Scientist: The target is a nitroreductase family protein from Prevotella.

Target sequence: MSPTSKNQRSWQFIVVTDAAVLQEMSMAKDAGSAFLADAPMAIVVVGDAEQNSCWIEDGAIAAISMQYQIEDLGLGSCWIQIRGRHQKDGTSSNSVIQRLLHLHQSQDVLCVLAVGHPADVRKPQSEEMLKWEQVKYLK

Starting binder: GSSSSSRRTRVYVYAYRRGNYLILTIEIITREDGVEVRQRLTLVLEIDSDNRIIRVVSVDQEVLN

Backbone model:
């Protein structure tokens, strides 16, 4: 029932409900994760590049698909980017969560999905609204 | 070099409510170079009348080759 998270390292979803662990995860990056401390749960999306060279793309498809269904159920979710993010002192957010969750060194964290009531799991403020001037047309 | 990799990923996510419970199933099917790996996560949540999560009732993850 509780399989080791390491037996099949291609994809792993780690469900976190422990308040102390959620609080630790909320401090894994310099911004955009603090509300995890108040979320009732999170889903950590983990991949292993040695097992799946497309782990980022596959992880992203799985994560967004989960978000759509969570919203369809009347719940809310928030994508907290981990890959490529750092704490203020430059420490990799990935390494923080790897250590916190005792992940194998070949496993990397794409994102954490905070899941809960929409009012409680607020999406980060709109990233500086995507500007239309960033859209280019080839003539 | 020549391209030799052949890879396809399909993701199916199913969700429904039954009483005070929400069931979410995520199935990822990856076929690469003739090898198929199927992963399934099933999550059961208990919610209150205000649609707040009371607890995670079960988490089941299955991997099939």
């Amino acid at each position: 029932m509780s399989p080791t998270s390491k037996n099949q390292r291609s994809w792993q979803f780690i469900v976190v409900t422990d308040a102390a662990v959620l609080q630790e995860m909320s401090m894994a990056k310099d911004a955009g994760s603090a509300f995890l401390a108040d979320a009732p749960m999170a889903i950590v999306v983990v991949g292993d590049a040695e097992q799946n060279s497309c782990w980022i793309e596959d992880g992203a498809i799985a994560a967004i698909s989960m978000q759509y269904q969570i919203e369809d159920l009347g719940l809310g979710s928030c994508w907290i980017q981990i890959r490529g993010r750092h704490q203020k002192d430059g420490t990799s957010s990935n390494s923080v969560i790897q250590r916190l969750l005792h992940l194998h060194q070949s496993q990397d964290v794409l994102c954490v999905l905070a899941v809960g009531h929409p009012a409680d799991v607020r999406k980060p403020q709109s990233e500086e609204m995507l500007k239309w001037e960033q859209v280019k047309y080839l003539k | 070099g020549s391209s030799s990799s052949s890879r396809r990923t399909r993701v199916y996510v199913y969700a429904y409510r039954r009483g005070n419970y929400l069931i979410l199933t995520i199935e990822i099917i990856t076929r690469e170079d003739g090898v198929e790996v199927r992963q399934r996560l099933t999550l059961v949540l208990e919610i209150d009348s205000d649609n707040r999560i009371i607890r995670v009732v079960s988490v089941d993850q299955e991997v099939l080759n």

Every structure and binding outcome here is computed, and none is measured.

The first mutant carries R7V and V59L. What happens?

Colleague: Binder Arg7 hydrogen-bonds to target Asn52, touches Cys54 and forms a salt bridge with Asp58, while binder Val59 rests on target Val15. The pair is predicted to destabilize the complex. Leu59 keeps its contact, but Val7 only leans on Asn52, so the lost polar bonds are the likely cost.

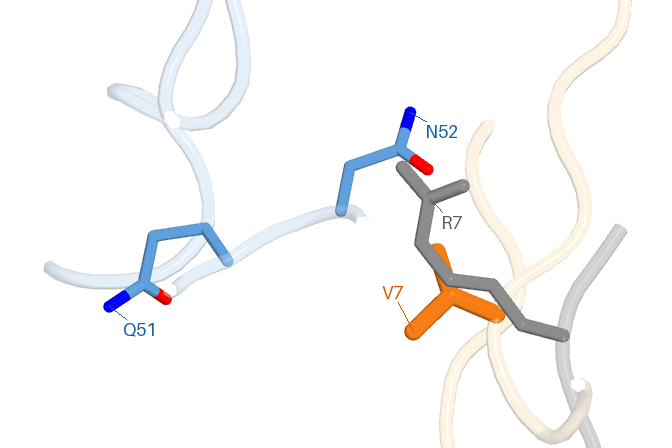
R7V near target Gln51 and Asn52, with the parent laid onto the new pose, the old side chain gray, the new one orange and target residues blue. These views use one predicted model apiece and draw its polar contacts as dashes; only those that persist from model to model count as bonds in the text.

Scientist: What about R7I with L24I and V63R?

Colleague: Besides Arg7's contacts, this involves binder Leu24, against target Gln69 and Ile70, and binder Val63, against target Gln8. The mutant comes out behind in the prediction. Ile7 keeps only Cys54, Ile24 shifts to target Leu73, and Arg63 grazes target Asn7. Losing the salt bridge may again matter, though no substitution is isolated.

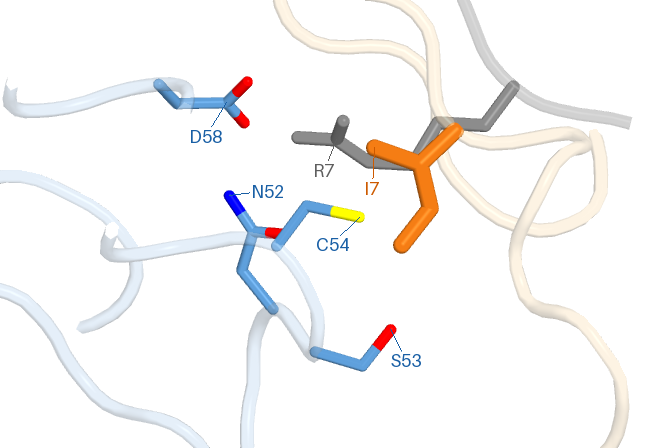
R7I beside target Asn52, Cys54 and Asp58.

Scientist: And I53S alone?

Colleague: Ile53, in a binder loop, nestles among target Pro40, Met41, Leu75 and Val115. Serine is predicted to destabilize the complex greatly, and no reliable pose emerges. A small polar side chain probably cannot fill this hydrophobic pocket.

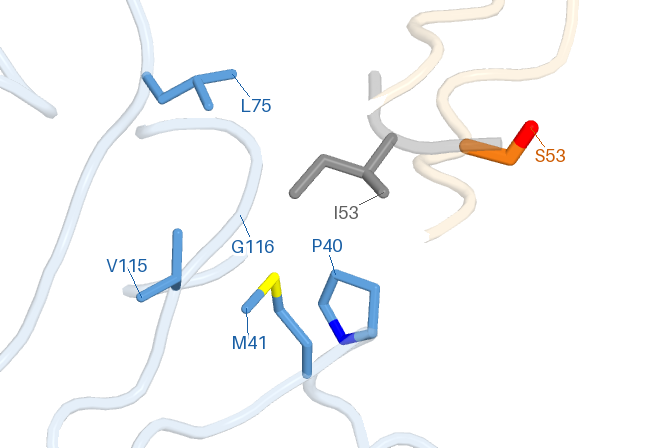
I53S laid onto the parent's pose, among target Pro40, Met41, Leu75 and Val115.

Scientist: What does L45I do?

Colleague: Leu45, on the binder's third strand, touches target Met41. Isoleucine is predicted to stabilize the complex, so this mutant becomes the parent. Ile45 touches the same methionine, so the contacts don't explain the gain.

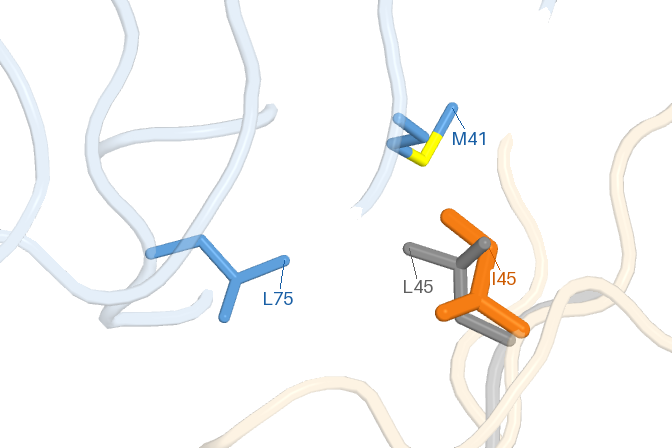
L45I near target Met41 and Leu75.

Scientist: How does Q61M fare?

Colleague: Gln61, on the binder's fourth strand, only brushes target Trp11 and Phe13. The mutant comes out behind in the prediction, even though Met61 settles against target Gln12 and Phe13 and binder Gln39 gains contact with Trp11. Added contact alone is apparently not enough.

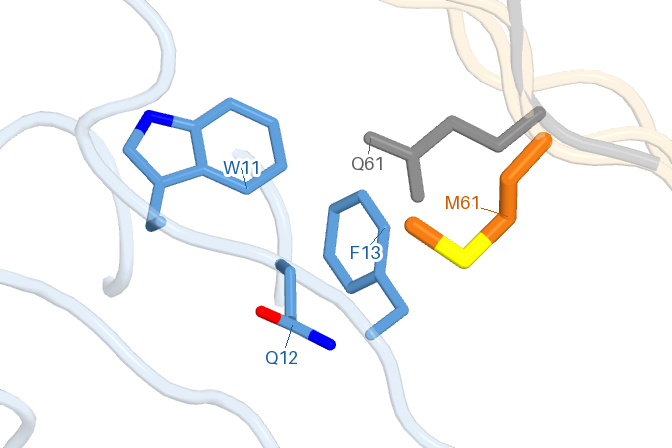
Q61M beside target Trp11, Gln12 and Phe13.

Scientist: And A15M, on the binder's first strand?

Colleague: Ala15 touches target Leu73, and its backbone hydrogen-bonds to target Gln69. Methionine is predicted to destabilize the complex. It keeps Leu73 but loses the hydrogen bond, perhaps because its bulk pushes the strand off the target helix.

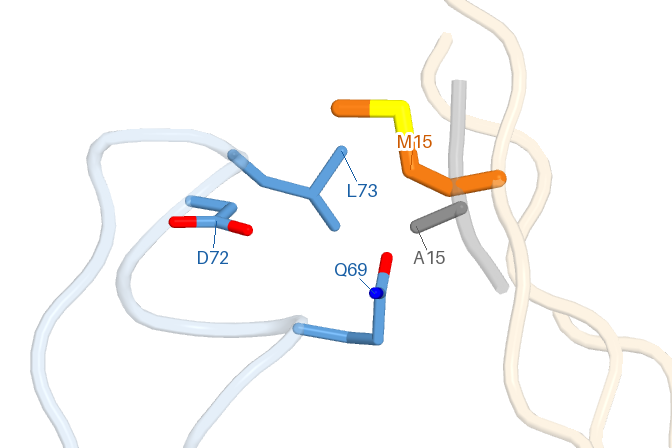
A15M near target Gln69, Asp72 and Leu73.

Scientist: Suppose L22Q, I26V and V56I come together.

Colleague: Binder Leu22 lies against target Leu73 and Leu75, Ile26 against target Phe13 and Met66, and Val56 against target Thr17 and Met41. The prediction puts this mutant behind. Those contacts persist, and Gln22 adds a hydrogen bond to Leu73's backbone, but binder Ile45 loses Met41. Burying a polar amide between leucines may be costly.

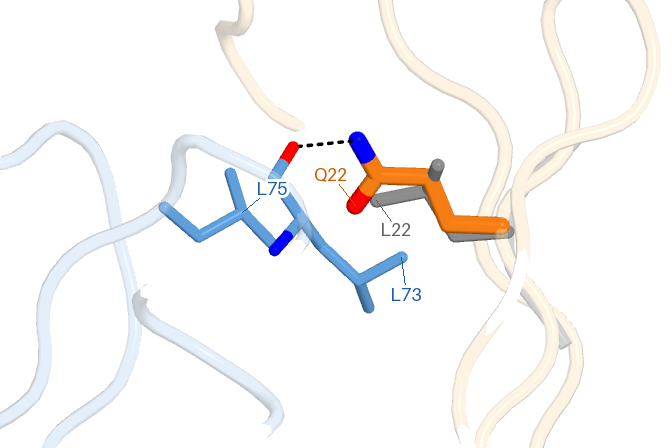
L22Q beside target Leu73 and Leu75.

Scientist: What about A15Y, L41V and R52W?

Colleague: Binder Ala15 meets target Gln69 and Leu73, and Leu41 touches target Phe13. Binder Arg52 rests on target His117 and forms a salt bridge with Asp120. This mutant falls far behind in the prediction, with no trustworthy pose. Crowding by Tyr15 would fit the A15M result, but any of the three could contribute.

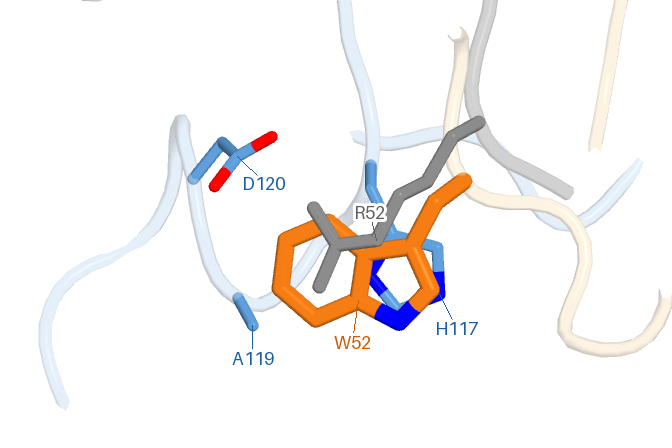
R52W near target His117, Ala119 and Asp120.

Scientist: And V13Y and R52K, with the reversion I45L?

Colleague: Binder Val13 sits on target Ser65, Met66 and Gln69, Ile45 on target Met41, and Arg52 on target His117 and Asp120. The combination is predicted to destabilize the complex. Leu45 keeps Met41, but Tyr13 loses Met66 and Lys52 the salt bridge. Binder Val11 leaves target Ala62, while binder Tyr14 and Leu24 gain contacts along that helix. The new ring may shift the sheet, and the reversion undoes an earlier gain.

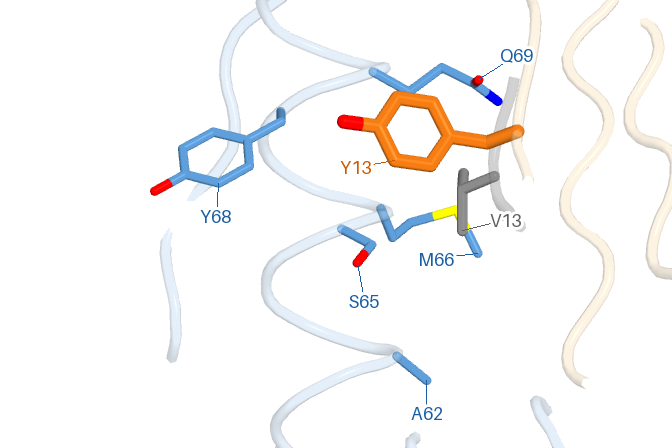
V13Y beside target Ser65, Met66 and Gln69.

Scientist: What comes of E32R with R52Y?

Colleague: Binder Glu32 has no lasting target contact, and Arg52 still pairs with target His117 and Asp120. This mutant comes out ahead in the prediction and becomes the parent. Arg32 grazes target Gln51, and Tyr52 keeps His117 without the salt bridge. Binder Ile47 gains target Leu75, and Ile53 gains target Gly116. The loop may seat better, though neither substitution can be credited alone.

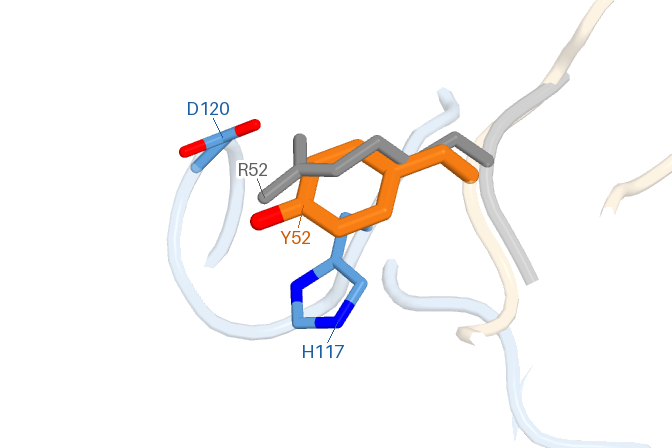
R52Y near target His117 and Asp120.

Scientist: How about A15V and D50I?

Colleague: Both binder residues make backbone hydrogen bonds: Ala15 to target Gln69, which it also rests against, and Asp50 to target His117. The pair is predicted to destabilize the complex severely, leaving the pose uncertain. Valine may crowd the helix, or isoleucine may distort the loop.

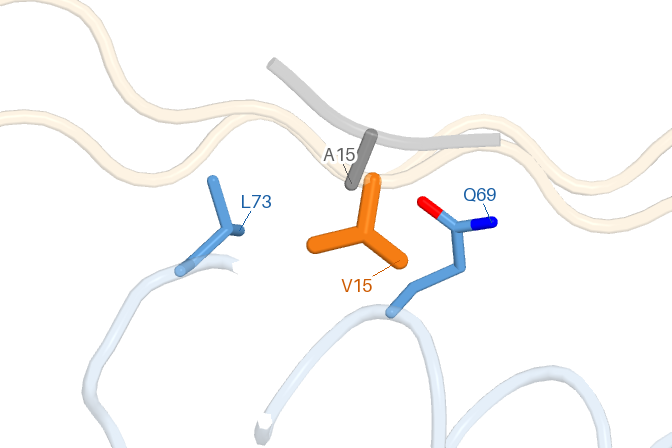
A15V beside target Gln69 and Leu73.

Scientist: And I47N?

Colleague: Ile47, on the binder's third strand, now touches target Leu75. Asparagine comes out far behind in the prediction, with no dependable pose to inspect. A polar amide probably suits this greasy patch poorly, much like serine at binder position 53.

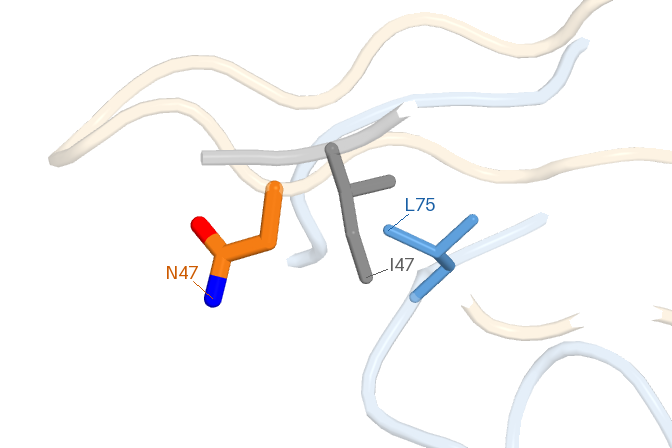
I47N laid onto the parent's pose, near target Leu75.

Scientist: What does I26L change?

Colleague: Ile26, on the binder's second strand, contacts target Phe13 and Met66. Predicted stability is about the same, so the parent stays. Leu26 keeps both and adds target Ala62, suggesting some tolerance for different aliphatic shapes.

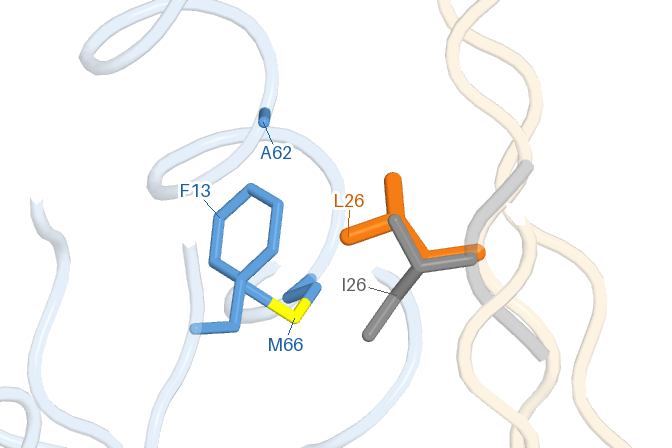
I26L among target Phe13, Ala62 and Met66.

Scientist: What about R32Y, L43T and Y52F?

Colleague: Binder Arg32 skims target Gln51, Leu43 lies on target Val15, and Tyr52 on target His117. Together the substitutions are predicted to destabilize the complex. Phe52 holds His117, Tyr32 finds no steady partner, and Thr43 scarcely reaches target Val15 and Met41. Thinner hydrophobic packing at position 43 is a plausible cause.

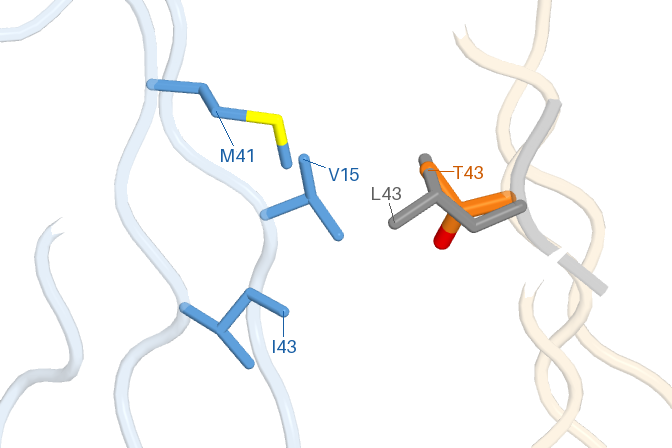
L43T near target Val15, Met41 and Ile43.

Scientist: And L41F?

Colleague: Leu41, on the binder's third strand, touches target Phe13. Phenylalanine is predicted to stabilize the complex and is carried forward. It reaches both Phe13 and Val15 on the target, so the larger ring likely covers more of that hydrophobic strand.

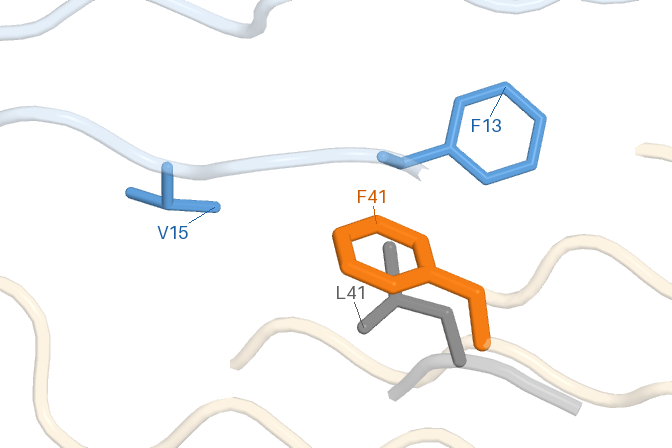
L41F beside target Phe13 and Val15.

Scientist: How does S4D do?

Colleague: Ser4, in the binder's opening loop, has no consistent target partner. The mutant comes out about level in the prediction, and the parent stays. Asp4 just brushes target Ser53, probably too lightly to matter.

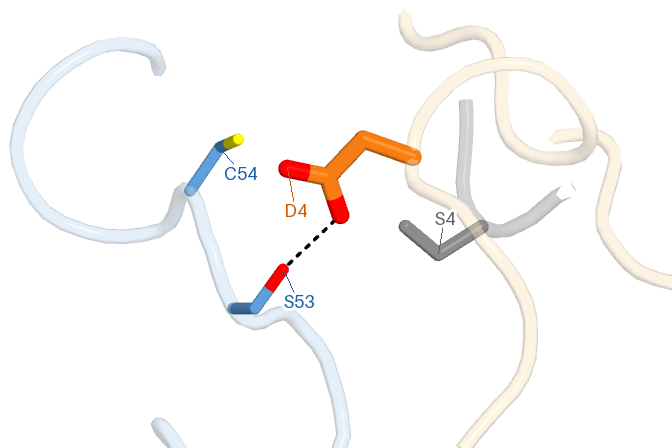
S4D near target Ser53 and Cys54.

Scientist: And Q61V?

Colleague: In this parent, binder Gln61 hydrogen-bonds to the backbone of target Trp11. Valine leaves predicted stability essentially unchanged and is not kept. It makes no lasting target contact, but binder Leu24 picks up target Ile70, which may offset the lost bond.

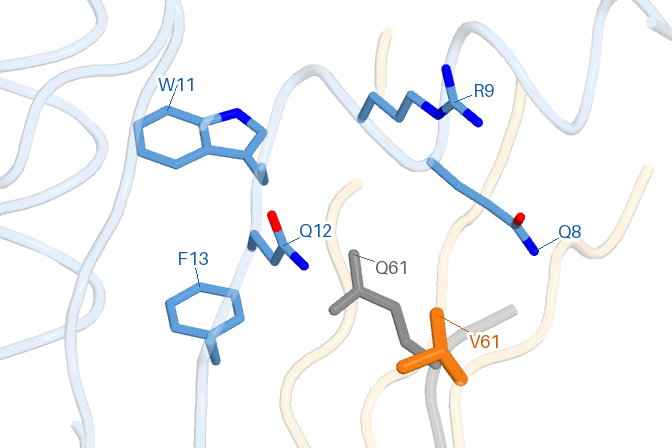
Q61V near target Trp11, Gln12 and Phe13.

Scientist: What about S4D with V11I and I26V?

Colleague: Binder Ser4 has no steady partner, Val11 touches target Ile61 and Ala62, and Ile26 touches target Phe13 and Met66. The mutant comes out ahead in the prediction and becomes the parent. Ile11 adds target Asp58, Val26 keeps its partners, and Asp4 stays free. Binder Leu24 gains target Ile70, and Leu43 gains target Met41. Since S4D alone changed little, repacking around positions 11 and 26 seems the likelier cause.

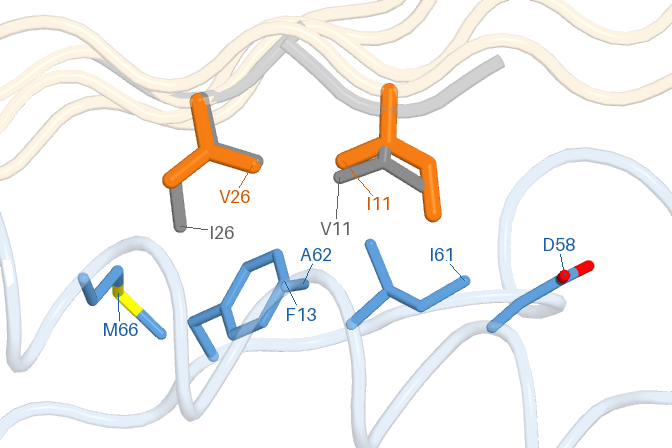
V11I and I26V among target Phe13, Asp58, Ile61, Ala62 and Met66.

Scientist: Which design is best overall?

Colleague: That one, which comes out far ahead of the start in the prediction and has a confidently modelled interface. It carries S4D, V11I, I26V, E32R, L41F, L45I and R52Y.

Final binder: GSSDSSRRTRIYVYAYRRGNYLILTVEIITRRDGVEVRQRFTLVIEIDSDNYIIRVVSVDQEVLN

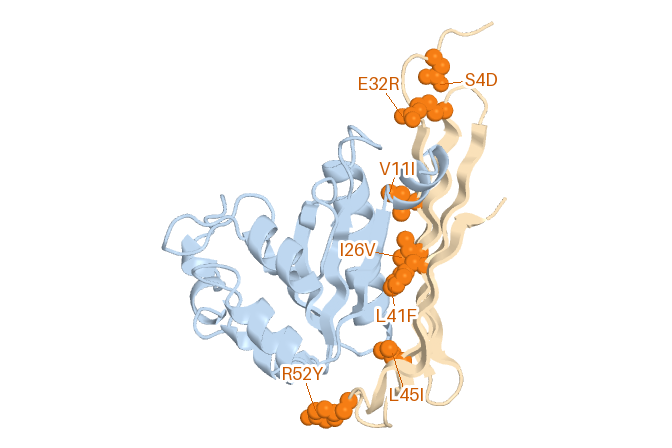
The final complex, with the target pale blue, the binder pale orange and side chains that differ from the start as orange spheres.

Scientist: So what does this target want from a binder?

Colleague: The predictions favor a broad hydrophobic face with polar bonds at its edges. Aliphatic side chains at binder positions 11, 13, 22, 24 and 26 line the target helix from Asp58 to Leu73, with a small alanine at 15. Binder Phe41 and Leu43 cover target Phe13, Val15 and Met41, and isoleucine is preferred to leucine at 45. Binder Ile47 and Ile53 appear to anchor the patch around target Leu75. At the edges, the predictions favor binder Arg7 bonding to target Asn52, and binder Asp50 and Tyr52 beside target His117, while the salt bridge to target Asp120 looks dispensable.

They argue most clearly against polar residues at binder positions 47 and 53, and against extra bulk at 15. Aliphatic replacements at 7, tyrosine at 13 and polar residues at 22 or 43 also look unfavorable, though those appear only alongside other substitutions.